Minibinder replacements against a Staphylococcus thioredoxin domain-containing protein

Target sequence: MKHLTYKYLLVVLLLTMGFFSACDNKEKKHEIIAYVDFKCPHCKKFDENIMSKISKSYIDTDKATVTYVNAALLGDESQLGSAASHAVKDMAPEKYLEFKSAIFKHQGPISEMWLTEAFLDKEIDKLKLNEKVTRLIKKAYKDKDSQAWKDMKADQKRIEKEKIEEIPSIKIDGKLAKNVHDYEHIQSLLNK

Starting binder: MDLFQKFFNELLEDLSPGGHIRISKSEVEKRFRKKFKKFAKKHGLSDEDREEYKRKTLEQMGYN

A model of the two together, with the target as the first chain:
Amino acid sequence: MKHLTYKYLLVVLLLTMGFFSACDNKEKKHEIIAYVDFKCPHCKKFDENIMSKISKSYIDTDKATVTYVNAALLGDESQLGSAASHAVKDMAPEKYLEFKSAIFKHQGPISEMWLTEAFLDKEIDKLKLNEKVTRLIKKAYKDKDSQAWKDMKADQKRIEKEKIEEIPSIKIDGKLAKNVHDYEHIQSLLNK
Amino acid sequence: MDLFQKFFNELLEDLSPGGHIRISKSEVEKRFRKKFKKFAKKHGLSDEDREEYKRKTLEQMGYN
Repeated sequence: MKHLTYKYLLVVLLLTMGFFSACDNKEKKHEIIAYVDFKCPHCKKFDENIMSKISKSYIDTDKATVTYVNAALLGDESQLGSAASHAVKDMAPEKYLEFKSAIFKHQGPISEMWLTEAFLDKEIDKLKLNEKVTRLIKKAYKDKDSQAWKDMKADQKRIEKEKIEEIPSIKIDGKLAKNVHDYEHIQSLLNK
Repeated sequence: MDLFQKFFNELLEDLSPGGHIRISKSEVEKRFRKKFKKFAKKHGLSDEDREEYKRKTLEQMGYN
């Protein structure tokens, strides 16, 4: 019976060591909220020069979480792009950041009509999802009564409620950062 | 391109200086009044057209 007692002692010890490691892993992560619009040229620069680096250093390493709020305030095209991104987030969440980055990468001029259904269907096809999921995403973002459009409108309401007055904007741990185009400034806030 | 869409695109450009786009409803309405005054003179638009353009602008920008 002494042999069984030692086995239970080892199991309890291993469980408590695992519990202490889990408690250490509960140390505070940073919360990042990015406010962007797919039609905004400054938001393209922000995504490519700032958010890409934040993703590599803090998101991919589980040091921060990110929420993108798609303002959808720059016309019908920005609403359509936001609805498409919400449809991808809902039905293929593992492809969401790839899809968002692809839209910014291929952004046309703000004064031209480029963020179309044809453009979005092409970017969705590039995600290489199965045929049924691809069709469901394409159907959802084209249906103004869908959950994707409700989520787009919720982002518009969130922008107004939080009194976000310009895009791009970034909140780190609930505070608007200054100099959103200065990576060293943003990095300093994430290293506290 | 229809005349309203041309107006809206010009307004977006006016909202875009300085590394960001200004999106608050009050700033949009302020810039709308200034832009519409010049645009209406150029294109012969009336006060009735102003109210329609304001409604469409706010709708396009997700306000009301």

A binder loop pairs its backbone with target E165 and I167, laying I21 and I23 against the nonpolar target residues C40, L73, L74 and I167. The binder's first helix reaches target H42, L74, I110 and S111, while its third meets target L73, G75 and D76. Every structure and every gain, loss or tie described here is computed rather than measured.

1. H20L/Q60Y replaces a loop histidine hydrogen-bonded to target E166 and a third-helix glutamine hydrogen-bonded to target G75 and D76. The mutant is predicted to fall far short of the starting binder, which remains the working design. No reliable bound arrangement emerges. Losing the glutamine's polar fit may contribute, but the replacements cannot be separated.

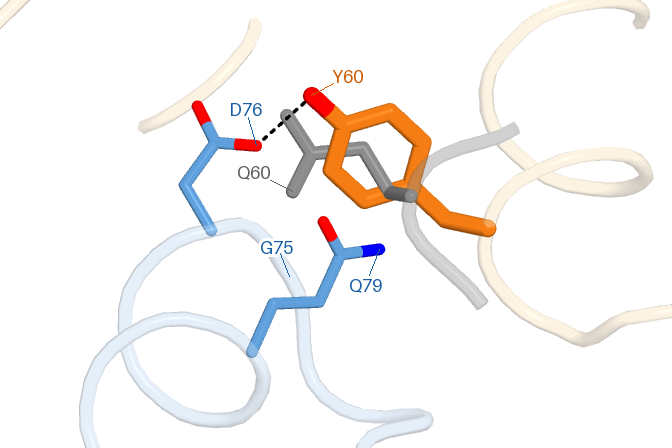
Q60Y near target G75, D76 and Q79, with the old side chain gray, the new one orange and target residues blue. These views use one predicted model apiece and draw its polar contacts as dashes; the text counts only contacts that most of the models share.

2. I21E/M61L changes the loop isoleucine resting on target C40 and L74 and the third-helix methionine against target L73. The modelled grip loosens greatly. The binder cannot be placed with confidence, plausibly because burying glutamate's charge on a nonpolar patch is costly.

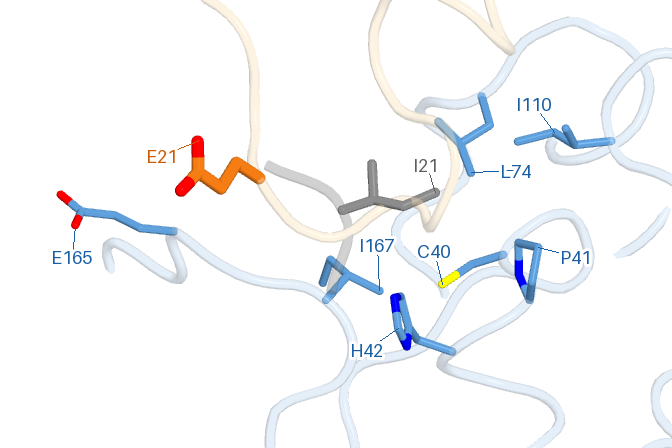
I21E among target C40, L74 and I167.

3. S16F/I23V/Q60M alters S16, whose backbone bonds to target H42, I23, which lies against target L73 and E165 through I167, and Q60, the partner of target D76. With these replacements, predicted affinity drops steeply. There is no dependable pose to interpret, though methionine cannot reproduce glutamine's side-chain hydrogen bonds.

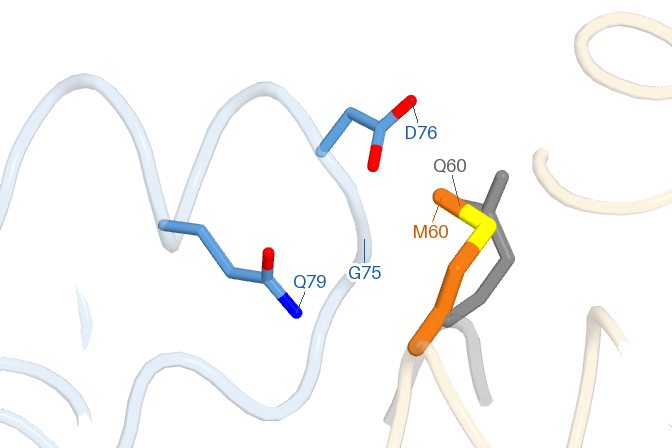
Q60M beside target G75, D76 and Q79.

4. H20W/I23M changes the loop residues touching target E166 and, for I23, also L73, E165 and I167. Compared with the working design, it is predicted to reduce affinity sharply. The binder shifts: W20 takes over the surface I23 covered, M23 has no lasting contact, and bonds to target H42, S111 and H181 disappear. The bulky indole may pull the loop out of register.

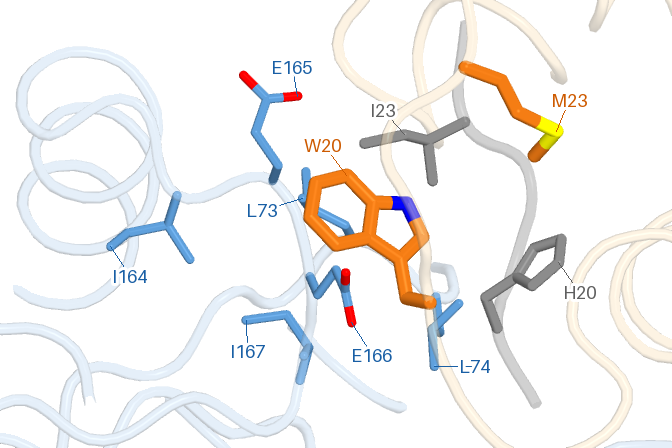
H20W/I23M near target L73, L74 and E165 through I167, with the old binder overlaid on the new pose.

5. I23E/M61R puts charges in place of two nonpolar residues that meet target L73. It is predicted to underperform the working design by a wide margin. The binder moves, E23 disengages and R61 only grazes L73, while backbone bonds to target H42 and H181 are lost. The surface around L73 probably suits hydrophobic partners better.

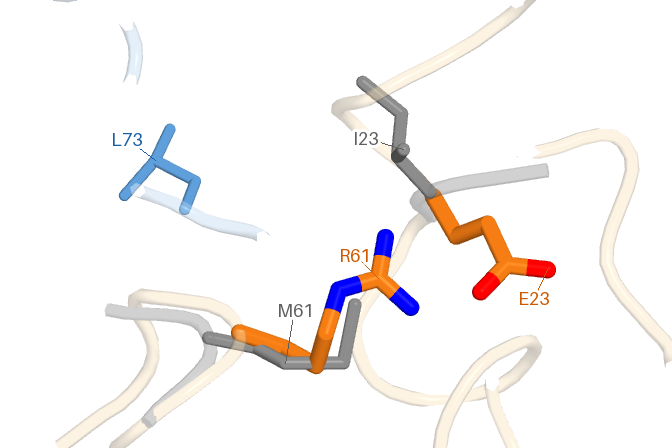
I23E/M61R near target L73, with the old binder overlaid on the new pose.

6. N9F/E10Q/H20F replaces first-helix N9, bonded to the backbone of target S111, its neighbor E10, which has no persistent contact, and H20, bonded to target E166. The computed grip tightens, and this becomes the working design. F9 spreads over target S111, E112 and M113, F20 meets target E166, I167 and V180, and Q10 stays free. Broader nonpolar packing may outweigh the lost hydrogen bonds, though no single replacement can be credited.

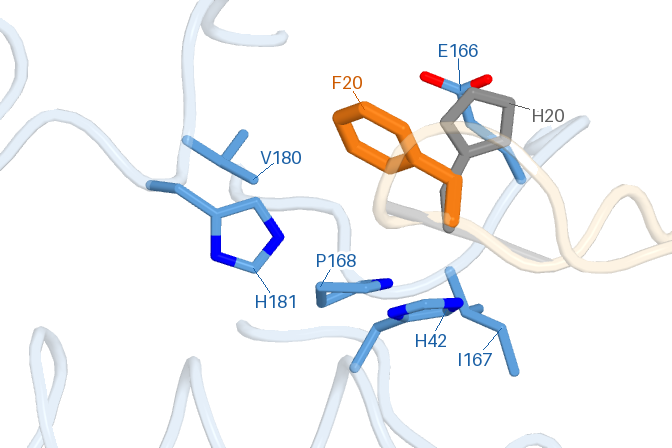
H20F among target E166, I167, V180 and H181.

7. Q5Y/S24K changes a first-helix glutamine that skims target M113 and a loop serine resting on target E165. Here predicted affinity climbs, and both replacements are kept. Y5 lies against M113 and hydrogen-bonds to target D76, while K24 adds a salt bridge and backbone pairing with E165. Either the ring's packing or the complementary charge could explain the gain.

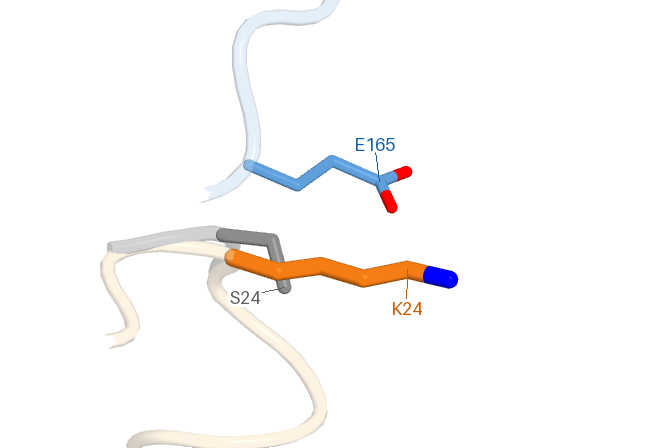
S24K beside target E165.

8. S16A/K24A/Q60H alters the binder's partners for target H42, E165 and D76, respectively. Relative to the working design, it is expected to reduce affinity greatly. A16 loses contact, and A24 keeps its backbone pairing but has no salt bridge. H60 still bonds to target G75 and D76, while binder G19 switches from target H181 to H42. The missing charge pair and altered loop anchoring are possible causes.

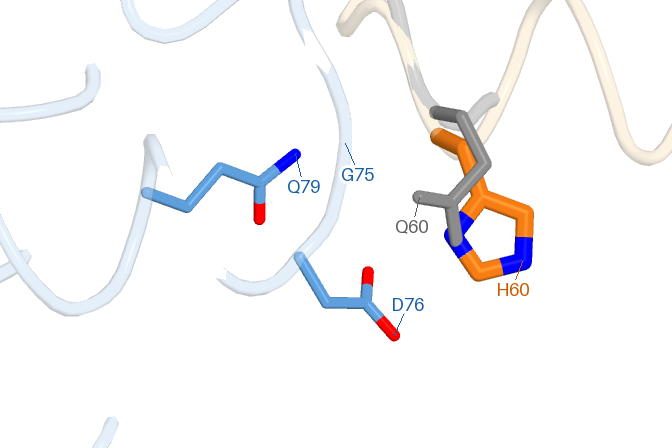
Q60H near target G75, D76 and Q79.

9. G19H/G62Y replaces two loop glycines, the first bonded through its backbone to target H181, the second just brushing target L73 and Q156. The mutant trails the working design in the prediction. H19 keeps the bond and adds packing against H181, whereas Y62 makes little contact. These contacts do not explain the loss; the loops may need glycine's freedom to bend.

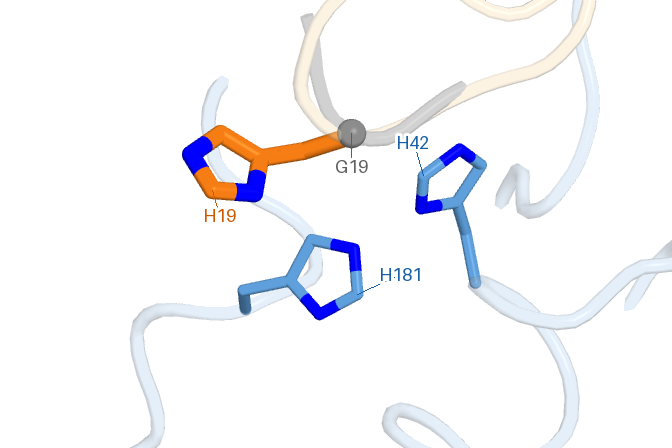
G19H beside target H42 and H181.

10. R22K/Y63R changes a loop arginine in faint contact with target E165 and E166 and a tail tyrosine with no stable partner. The predicted grip tightens, making this the working design. K22 remains peripheral and R63 only skims target L73. Elsewhere, binder K25 forms a salt bridge with target E160, and the backbones of binder E59 and Q60 bond to target Q79, so the benefit may be indirect.

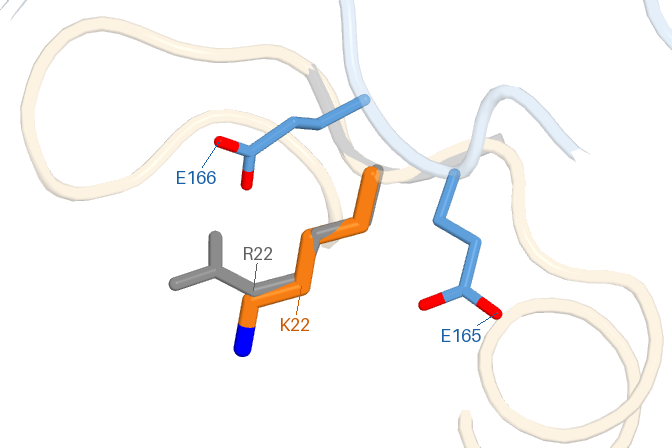
R22K near target E165 and E166.

11. F9L/I21L replaces the ring covering target S111 through M113 and the isoleucine on target C40 and L74. With leucine at both sites, computed affinity slips. L9 no longer reaches M113, while L21 retains the old contacts and binder I23 leaves target L73. Reduced coverage at position 9 or a changed shape at position 21 could be responsible.

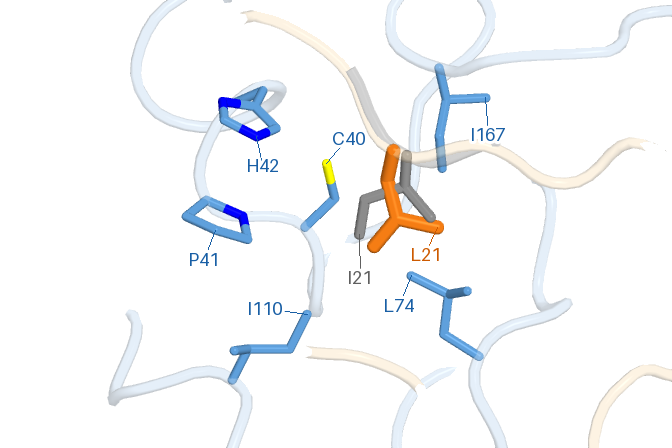
I21L among target C40, L74 and I167.

12. E13R/R63P changes first-helix E13, lightly touching target I110 and S111, and R63, at the fringe of target L73. Against the working design, it is predicted to lower affinity substantially. R13 grazes I110, P63 settles on target Q156, and binder Q60 loses its backbone bond to target Q79. Such modest changes hardly account for the drop, though charge reversal or proline's rigidity may matter.

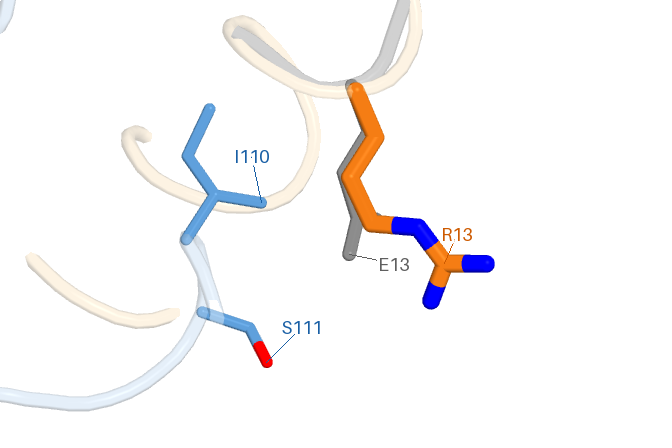
E13R near target I110 and S111.

13. I23D/Q60I replaces the isoleucine spanning target L73 and I164 through I167 and the glutamine bonded to target G75, D76 and Q79. Its computed standing is far below the working design's. No trustworthy complex is obtained. Both replacements look mismatched, since aspartate brings charge to a hydrophobic contact near target glutamates and isoleucine's side chain cannot hydrogen-bond to D76.

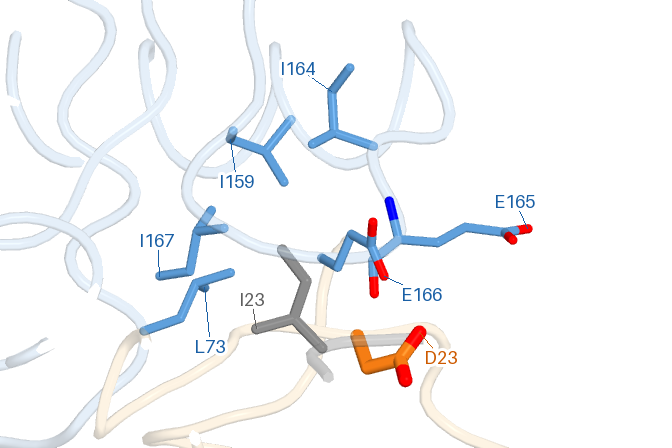
I23D near target L73, E165 and I167, with the mutant overlaid on the earlier design's pose.

14. Y5H/I23V shrinks the tyrosine contacting target D76 and M113 and the isoleucine on target L73 and I164 through I167. The modelled grip is about unchanged, and the working design stays. H5 keeps M113 without the D76 bond, and V23 gives up only I164. Smaller side chains seem tolerable here when most packing survives.

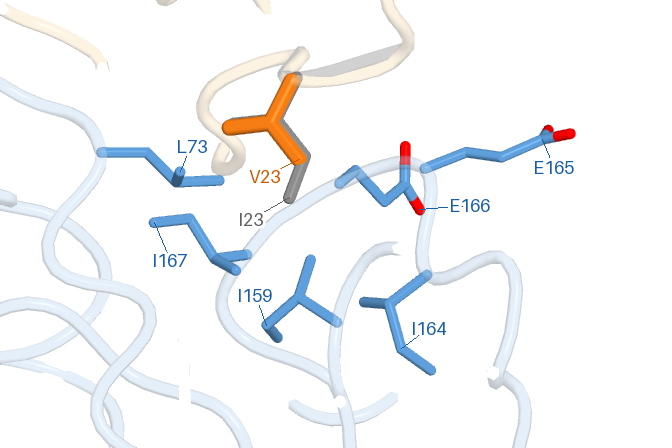
I23V among target L73, I164 and I167.

15. F20D/I21Y/E59R alters F20, now resting on target E166, I21 on target C40 and L74, and third-helix E59, backbone-bonded to target Q79. In this mutant, predicted affinity falls sharply. D20 bonds to target H42 and H181 but sits close to the negative E166. Y21 and R59 preserve the earlier contacts, while binder M1, Y5 and S16 lose links to target M113, D76 and H42, respectively. Charge repulsion is a likely contributor, perhaps alongside tyrosine's bulk.

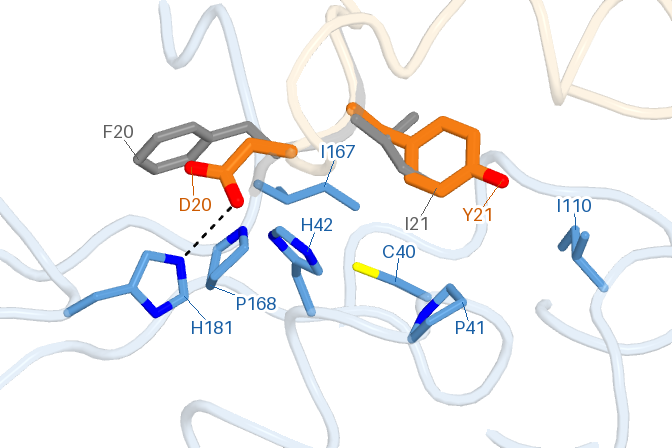
F20D/I21Y near target C40, H42, I167 and H181.

The best design is mutant 10, which carries Q5Y/N9F/E10Q/H20F/R22K/S24K/Y63R. Its interface is confidently modelled, and it is predicted to bind far better than the starting binder.

Final sequence: MDLFYKFFFQLLEDLSPGGFIKIKKSEVEKRFRKKFKKFAKKHGLSDEDREEYKRKTLEQMGRN

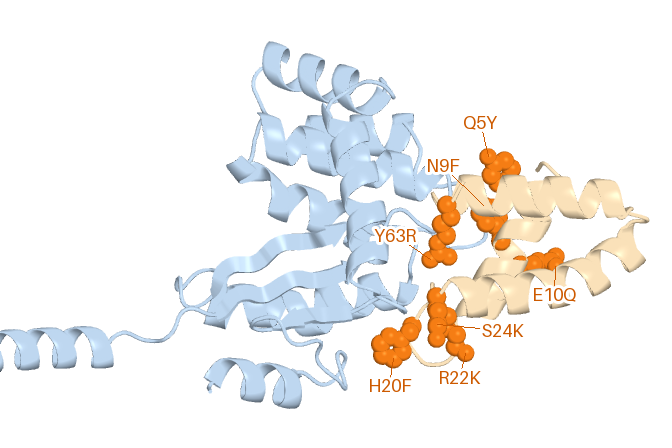
The final complex, with the target pale blue, the binder pale orange and side chains that differ from the start as orange spheres.

The predictions favor a binder loop that pairs its backbone with target E165 and I167 and presents branched hydrophobic side chains: isoleucine at 21, and isoleucine or valine at 23. Binder F8, L12 and M61 complete the cover over target L73 and L74. Around this core, the favored designs have aromatic residues at 5 and 9 against target M113, phenylalanine at 20, lysines at 24 and 25 facing target E165 and E160, and glutamine at 60 for target D76.

The predictions disfavor acidic residues at binder positions 20, 21 and 23, and changes that displace the loop or cost it its backbone bonds to target H42 and H181. Every mutant that replaces Q60 also fares much worse. Because replacements always come in groups, each single-position preference remains an inference.